# Side-chain swaps in a minibinder against a Cytophagales protein

The target is a protein from Cytophagales annotated as a viral A-type inclusion protein, and the sequence here may be just one domain of it. The site spans two helical stretches, rich in methionine and dotted with charged residues, and the loop that follows the second.

Target sequence: MSTTLKTALFVSALLVGACGSKNQEHGHDHEHGHDHEHPAADGSPNQALGEEVMKVHDEVMPKMNDIYKLKEGLKKKLSETGVADDKKKEIEQTITQLDSASDGMMVWMRAFNPQPDSLDEEKTREYLENEMEKVKKVQENIQQAIAKAEAIH

Starting minibinder, 91 residues: MTPKDRKKAEAAKKMLEEAVRKNDLIMMSRVWERLYKLFEKGEETGDKELLEFVKQQLEILKKEIKKRFPPSNWRAQILIKEIDEVLKKLQ

Predicted complex (target, then binder):
């Protein structure tokens, strides 16, 4: 809870400055931010959404070891004598799928910005929603590749 | 280094220190992601101070991963590989 929220508080300084200088309504900066009885720095909707994205990330990371083990087992089967050509092709396709799934996670991790530098809360929410969709697709691809590999005898 | 980048750099350093204390490989992967973004920013802007910071933190992160996790931990080996690719670019 406290680890990621410290950085989010520093970004909110711009919202406070915009509202604190006038009696006029500048929208809802203070109402939405950190004035409510939420746990410190972790009450914002965008912060909660970012934490949910990272929860999926954390669930996927251990599966990378599973992919490695399955791939190594399939490579061993592929090197055995007497394997029919259609079985070899199935194994090769499955290894390719495992590689593609693990590469997709690495690509996502490099592209993901855990601290989006946007002053616009709506665009930050849209970004995080898109990233949630992407990381769930990575998770789904990994689960499917693992299931396919586990089905090979 | 801009004041915003400096705050992000300090936060990443503190997170690395916490990940090391907790022996937490998942948190180390989160540190990697933060450092990678700072690396991209440093290259885009030509910020040598930021790039030197990133280099130093990546060297520490790599050393701590290798110290704590065996070669059979493929998750750790992936992170080491990713770190090494960035460090080569920072040479």
């Amino acid at each position: 809870m406290s680890t990621t929220l410290k950085t989010a508080l520093f970004v909110s300084a711009l919202l406070v400055g915009a509202c604190g200088s006038k009696n006029q309504e500048h929208g809802h900066d203070h109402e939405h931010g950190h004035d409510h009885e939420h746990p410190a720095a972790d009450g914002s909707p965008n912060q909660a959404l970012g934490e949910e994205v990272m929860k999926v990330h954390d669930e996927v990371m251990p599966k990378m070891n599973d992919i490695y083990k399955l791939k190594e087992g399939l490579k061993k089967k592929l090197s055995e004598t007497g394997v029919a050509d259609d079985k070899k092709k199935e194994i090769e396709q499955t290894i390719t799928q495992l590689d593609s799934a693990s590469d997709g996670m690495m690509v996502w991790m490099r592209a993901f910005n855990p601290q989006p530098d946007s002053l616009d809360e709506e665009k930050t929410r849209e970004y995080l929603e898109n990233e949630m969709e992407k990381v769930k697709k990575v998770q789904e691809n990994i689960q499917q590749a693992i299931a396919k590999a586990e089905a090979i005898h | 280094m801009t004041p915003k980048d400096r705050k992000k750099a300090e936060a990443a350093k503190k997170m690395l220190e916490e990940a090391v204390r907790k022996n937490d490989l998942i948190m180390m992967s989160r540190v990697w992601e933060r450092l990678y973004k700072l690396f991209e920013k440093g290259e885009e802007t030509g910020d040598k101070e930021l790039l030197e910071f990133v280099k130093q933190q990546l060297e520490i992160l790599k050393k701590e991963i290798k110290k704590r996790f065996p070669p059979s931990n493929w998750r750790a080996q992936i992170l080491i590989k990713e770190i090494d690719e960035v460090l080569k670019k920072l040479q």

All structures and binding outcomes here are computed; none is measured. Each step makes one or two swaps in the binder and is compared with the running best, initially the starting design.

At the outset, binder helix 1 reaches the target loop at Gln115 and Asp117. Helix 2 runs from the target's Met54, His57 and Asp58 across to Arg110 and the loop, while helix 4 lies against target residues from Met61 to Tyr68, along with Met106 and Arg110.

## The loop edge and the methionine patch

Step 1 puts histidine in place of Arg34, and under this swap predicted affinity goes down sharply. The arginine, on helix 2, only grazes the target's Pro114 and Gln115, yet the variant cannot be placed reliably on the target. Histidine is shorter and mostly neutral, but such faint contacts do not explain so large a loss.

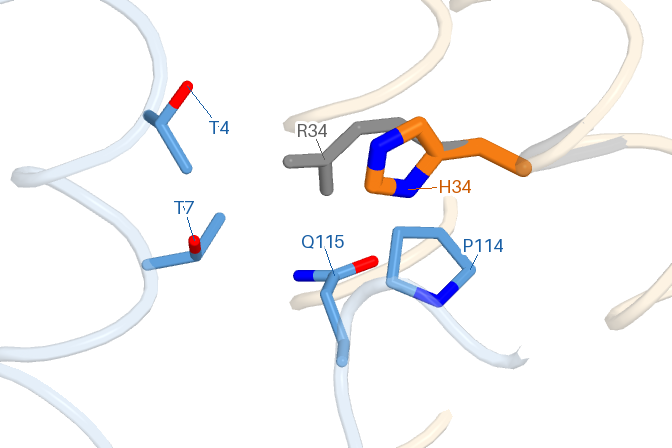
Histidine (orange) in place of Arg34 (gray), overlaid on the earlier pose, with target residues including Pro114 and Gln115 in blue. In every panel, a dashed line is a polar contact in that particular model; only those that persist from model to model count as bonds in the text.

Step 2 combines glutamate in place of Tyr36 with tryptophan in place of Arg75. The variant's modelled grip is far looser than before. Tyr36 had rested against the target's Arg110, and Arg75 against its Met61, Pro62 and Asn65; now no dependable arrangement emerges. Losing the tyrosine ring could be responsible, as could fitting a rigid indole where a flexible chain lay.

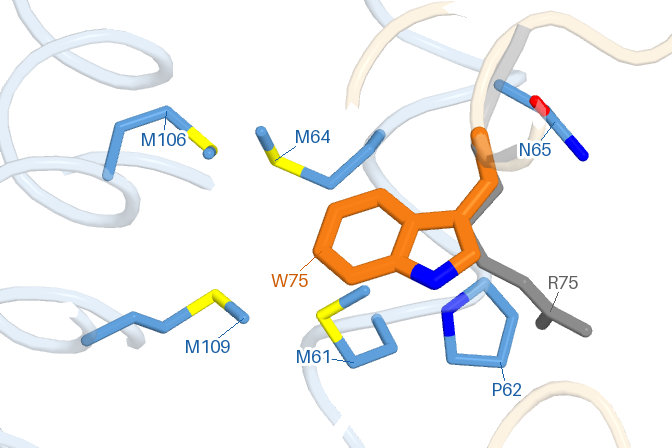
Tryptophan in place of Arg75, overlaid on the earlier pose near target Met61, Pro62, Met64 and Asn65.

Step 3 tries proline in place of Trp74, and computed affinity stands above that of the running best. On helix 4, the tryptophan lay against the target's Met64 and Tyr68. Proline keeps Tyr68 and packs against target Asn65, and the binder shifts so that its Trp32 meets the target's Met109 and Arg110. The compact ring may allow better seating overall. Pro74 is carried forward.

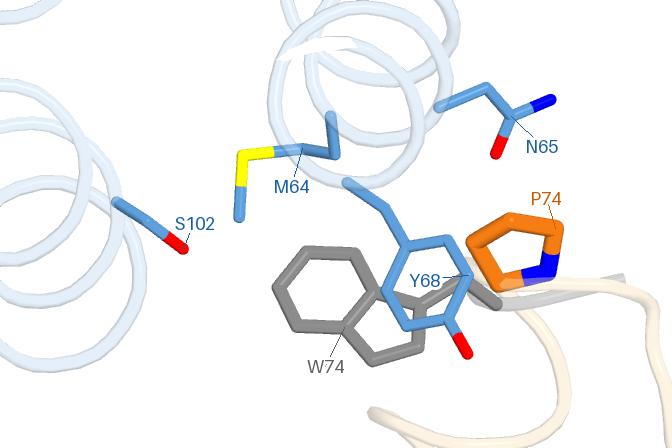
Proline in place of Trp74, beside target Met64, Asn65 and Tyr68.

Step 4 builds on this with glutamine in place of Tyr36 and alanine in place of Ile78. The variant is predicted to be much the weaker binder, and its position on the target becomes uncertain. Alanine is probably too short to cover the target's Met64 and Met106 as Ile78 does, and glutamine offers target Arg110 no aromatic face. Either loss might be enough.

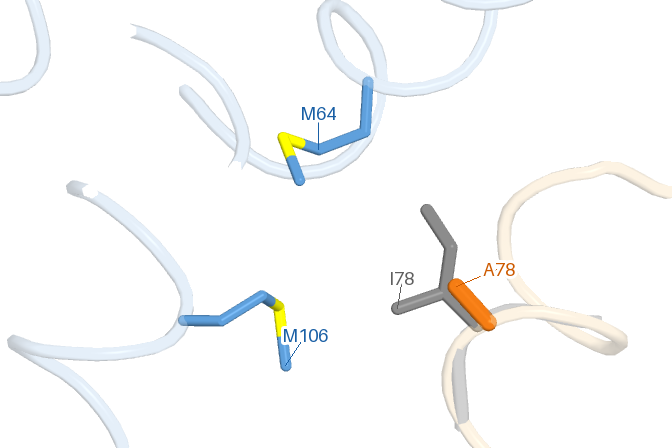
Alanine in place of Ile78, superposed on the earlier pose with target Met64 and Met106.

## Helix 2, from the acidic patch to the loop

In step 5, tyrosine in place of Arg30 is expected to weaken binding severely. In the running best, this arginine forms salt bridges with the target's Glu51 and Asp58 and lies along its Met54. Tyrosine could plausibly pack against a methionine, but it brings no charge for the carboxylates, and no convincing complex results.

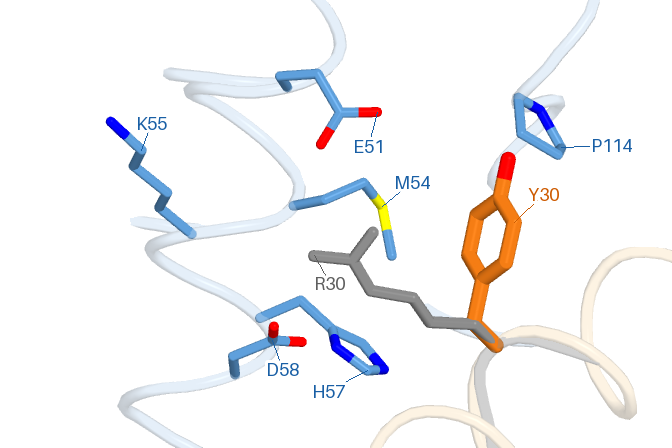
Tyrosine in place of Arg30, superposed on the earlier pose near target Glu51, Met54 and Asp58.

Step 6 puts valine in place of Arg30, and here the swap lowers predicted binding steeply, again without a settled pose. With both a large aromatic and a small aliphatic side chain faring badly, the likely requirement is a positive charge with enough reach for the target's acids.

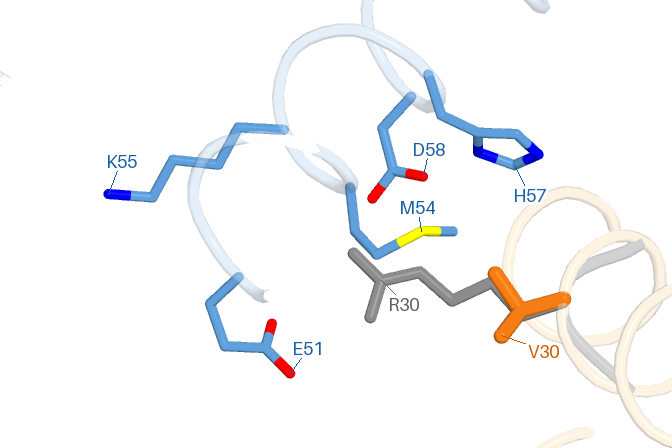
Valine in place of Arg30, set on the earlier pose beside target Glu51, Met54 and Asp58.

Step 7 pairs aspartate in place of Glu33 with valine in place of Ile78. Under these swaps, computed affinity falls a long way. Glu33 had hydrogen-bonded to the target's His57 and touched its Met109, while Ile78 covered its Met64 and Met106. Each side chain loses just one carbon, yet the binder no longer docks reliably, suggesting a close tolerance at one position or both.

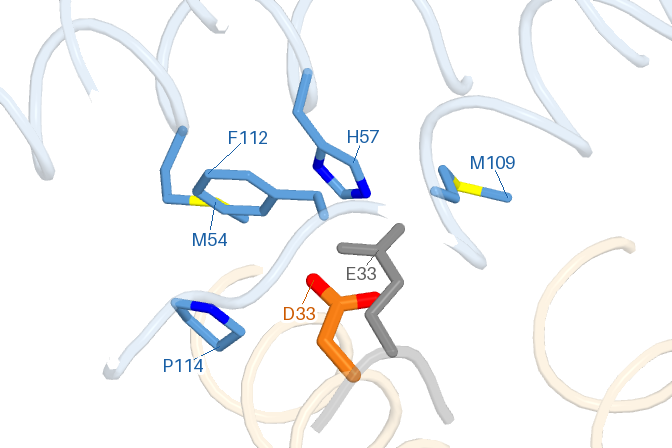
Aspartate in place of Glu33, among target His57, Met109, Phe112 and Pro114.

Step 8 has glutamine in place of Arg34, and the predicted grip is much looser. In the running best, Arg34 packs against the target's Gln115 and hydrogen-bonds to it; the variant has no well-defined placement. Glutamine and histidine can both form hydrogen bonds, so arginine's length or charge may be what counts.

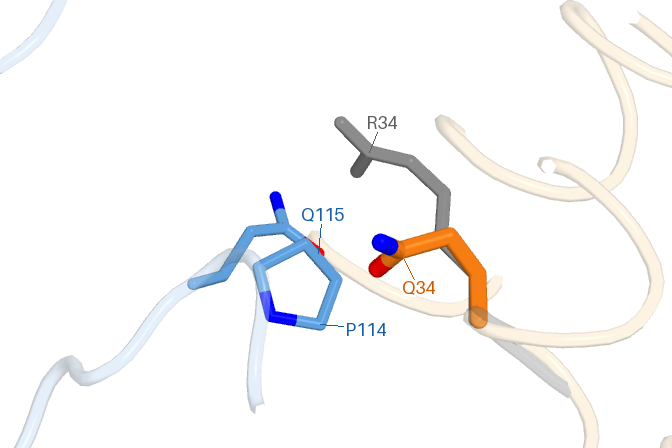
Glutamine in place of Arg34, overlaid on the earlier pose by target Pro114 and Gln115.

Step 9 brings threonine in place of Lys8 and leucine in place of Lys37. Modelled affinity stands far below that of the running best, with no trustworthy pose. Lys8 had formed a salt bridge with the target's Asp117, and Lys37 had hydrogen-bonded to the backbone of target Arg110 and Ala111. An amine suits the exposed carbonyls at a helix end, which leucine's side chain cannot satisfy, though the lost salt bridge may matter too.

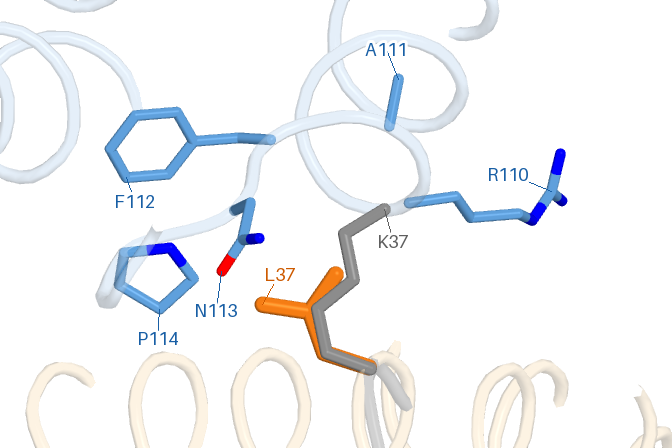
Leucine in place of Lys37, set on the earlier pose against target Arg110 through Pro114.

Step 10 gives the running best lysine in place of Ile26, and the prediction is a far weaker binder. The isoleucine sits against the target's Asp58, so a positive charge looks attractive, but the variant finds no clear seat. Perhaps the spot needs compact hydrophobic packing, particularly as the binder's Arg30 already pairs with that aspartate.

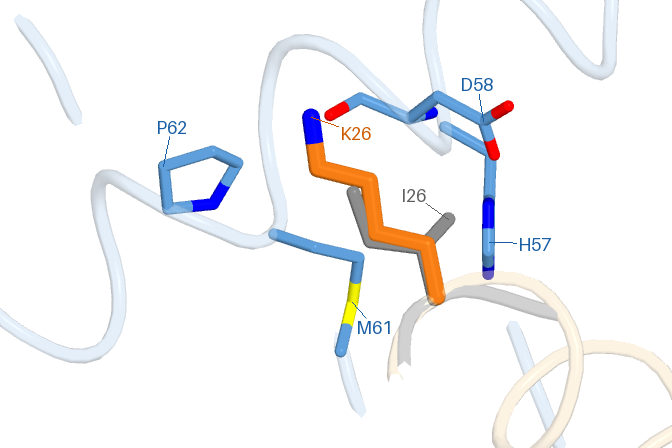
Lysine in place of Ile26, superposed on the earlier pose near target Asp58, Met61 and Pro62.

In step 11, asparagine in place of Glu33 is expected to improve binding greatly. Where glutamate bonded to the target's His57, asparagine hydrogen-bonds to the backbone of target Met109 and Phe112 and packs against Pro114 in the same loop. The binder shifts, and its Ser29 takes over the bond to His57.

An amide can donate hydrogen bonds to backbone carbonyls, which a carboxylate cannot, and that probably underlies the gain. The similarly sized aspartate of step 7 fits this reading, although it came with a second swap. Asn33 joins Pro74 in the running best.

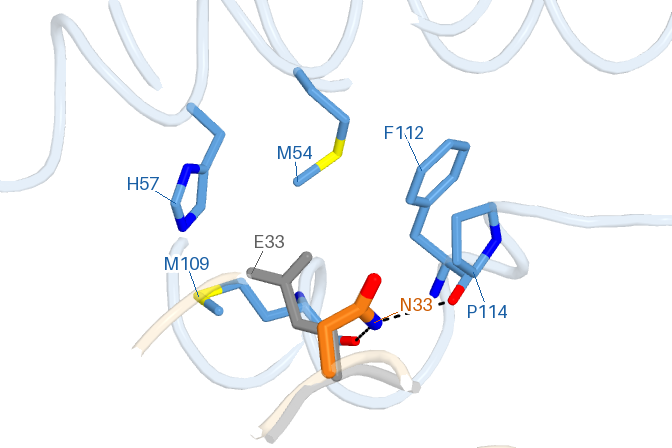
Asparagine in place of Glu33, with target His57, Met109, Phe112 and Pro114.

## Helix 4 and the contacts along the loop

Step 12 introduces glutamate in place of Ala11 and leucine in place of Arg75, and here the pair raises predicted binding. Ala11 had no consistent partner, whereas Glu11 hydrogen-bonds to the target's Gln115. Arg75 had packed across target Met61, Pro62 and Asn65; leucine stays on Met61, a good nonpolar match, and its backbone bonds to Asn65. The gain could come from either swap, and both are kept.

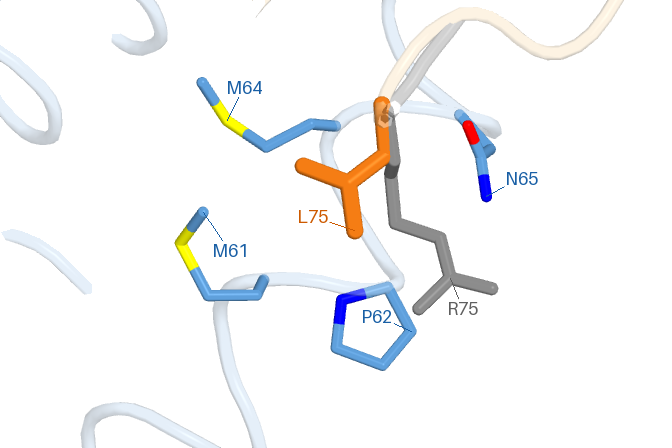
Leucine in place of Arg75, beside target Met61, Pro62 and Asn65.

Step 13 puts asparagine in place of Glu82, and computed affinity holds about steady. The glutamate touches the target's Met106 and forms a salt bridge with its Arg110, while asparagine simply hydrogen-bonds to that arginine. A neutral polar partner seems sufficient, but with no clear gain Glu82 stays.

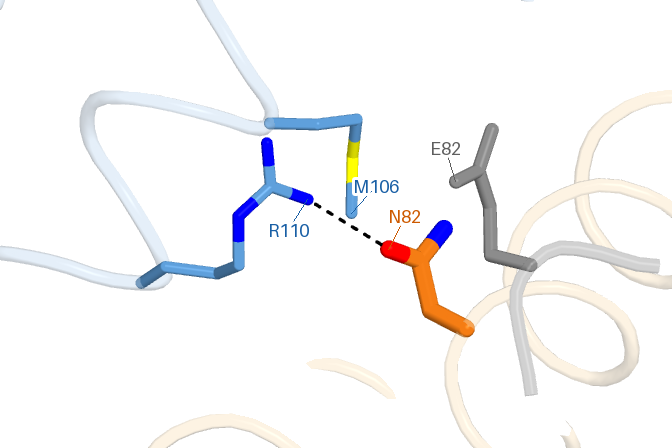
Asparagine in place of Glu82, next to target Met106 and Arg110.

Step 14 combines alanine in place of Lys37 with aspartate in place of Leu75. The modelled grip is looser than before. Alanine still touches the target's Asn113 but gives up the bonds to the backbone of its Arg110 and Ala111. Aspartate engages target Asn65 and leaves Met61. Either loss could explain the decline, which a new bond from the binder's Lys8 to the backbone of target Gln115 does not offset.

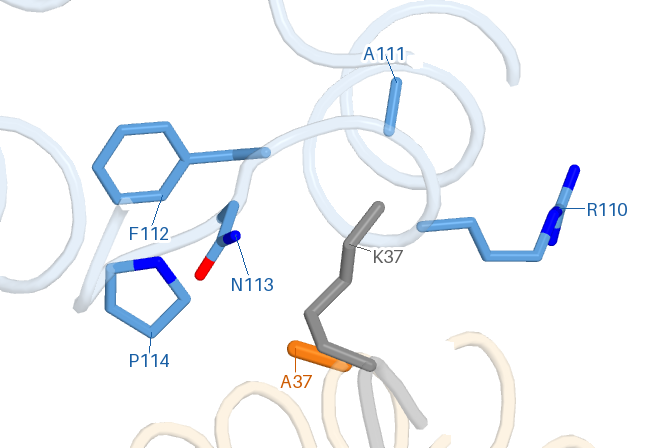
Alanine in place of Lys37, facing target Arg110, Ala111, Phe112 and Asn113.

## Along the target's helical face

Step 15 has valine in place of Arg30 and tyrosine in place of Pro74. Predicted affinity stands below that of the running best. The binder shifts, with Tyr74 against the target's Tyr68 and its backbone bonded to target Asn65. Valine merely brushes the target's Met54 and His57, and the salt bridges to Glu51 and Asp58 are gone. Given step 6, valine is the likelier cause.

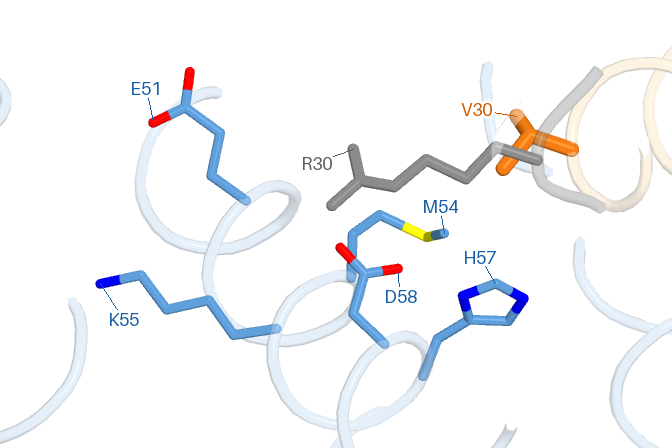
Valine in place of Arg30, near target Glu51, Met54, His57 and Asp58.

Step 16 gives the running best valine in place of Ile26, and the variant is computed to be neither clearly stronger nor weaker. Both side chains pack against the target's Asp58, Met61 and Pro62. Set beside the lysine result, this suggests that branched, nonpolar character matters more than exact size. Ile26 is retained.

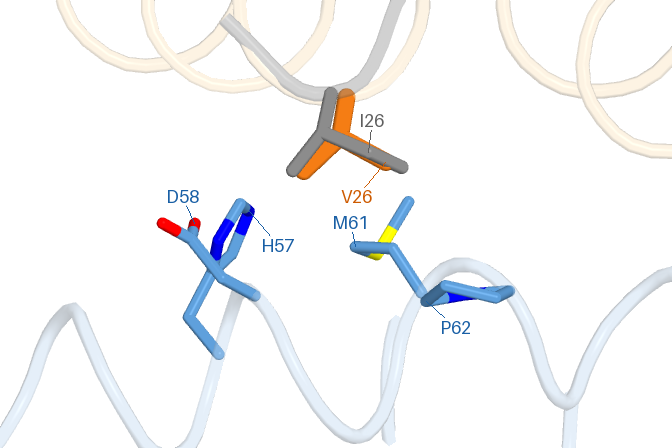
Valine in place of Ile26, against target Asp58, Met61 and Pro62.

In step 17, tyrosine in place of Ser29 with tryptophan in place of Pro74 is expected to weaken binding. Tyrosine trades serine's hydrogen bond to target His57 for packing against the target's Met61, Met106 and Met109, and tryptophan returns to its Met64 and Tyr68. As the binder shifts, its Leu75 gains target Met64 but loses the backbone bond to Asn65, and its Trp32 leaves target Met109 and Arg110. This resembles step 3 in reverse, though the tyrosine may contribute.

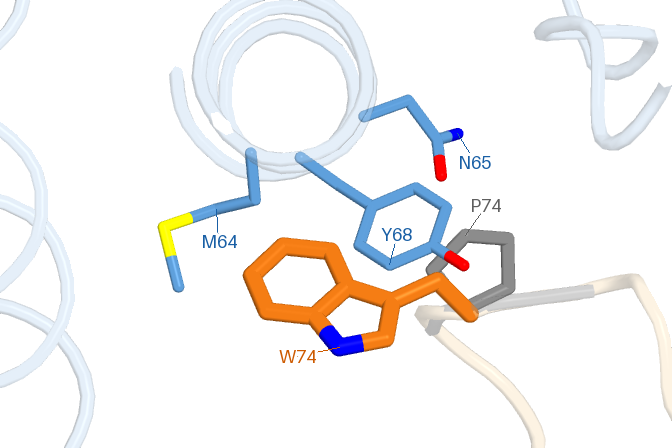
Tryptophan in place of Pro74, with the old binder overlaid on the new pose by target Met64, Asn65 and Tyr68.

## The interface as a whole

The best design overall comes from step 12. It differs from the start by Glu11, Asn33, Pro74 and Leu75, and is predicted to bind far better, with a confidently modelled interface.

Final sequence: MTPKDRKKAEEAKKMLEEAVRKNDLIMMSRVWNRLYKLFEKGEETGDKELLEFVKQQLEILKKEIKKRFPPSNPLAQILIKEIDEVLKKLQ

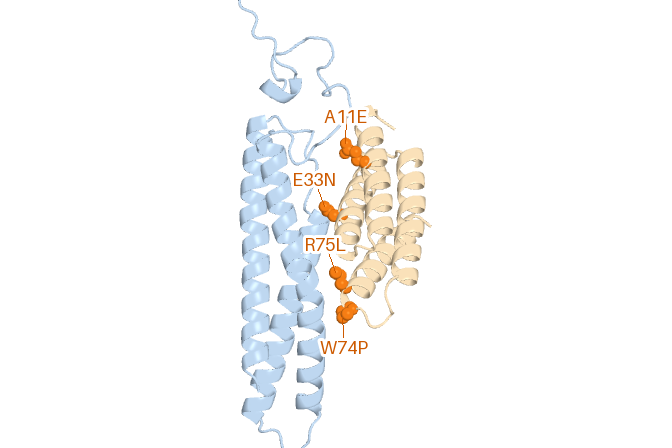
The final complex, with the target pale blue, the binder pale orange and the side chains that differ from the start as orange spheres.

The predictions favor a binder whose helix 2 supplies well-placed polar groups: arginine at 30 for the target's Glu51 and Asp58, asparagine at 33 for the backbone of its Met109 and Phe112, and arginine at 34 beside its Gln115. Position 26 does best with a branched hydrophobe, either isoleucine or valine. The binder's Ser29, Tyr36 and Lys37, and Lys8 and Glu11 on helix 1, also look useful, though the evidence comes only from paired swaps.

On helix 4, they favor compact nonpolar residues over the target's methionines and Tyr68: proline at 74 and, less certainly, leucine at 75 and isoleucine at 78. Position 82 accepts glutamate or asparagine opposite target Arg110.

The changes to avoid, on these predictions, are replacing Arg30 or Arg34, putting lysine at 26, leaving an acid at 33 and placing tryptophan at 74. Trimming Lys37 or Ile78, or removing the ring of Tyr36, also looks risky.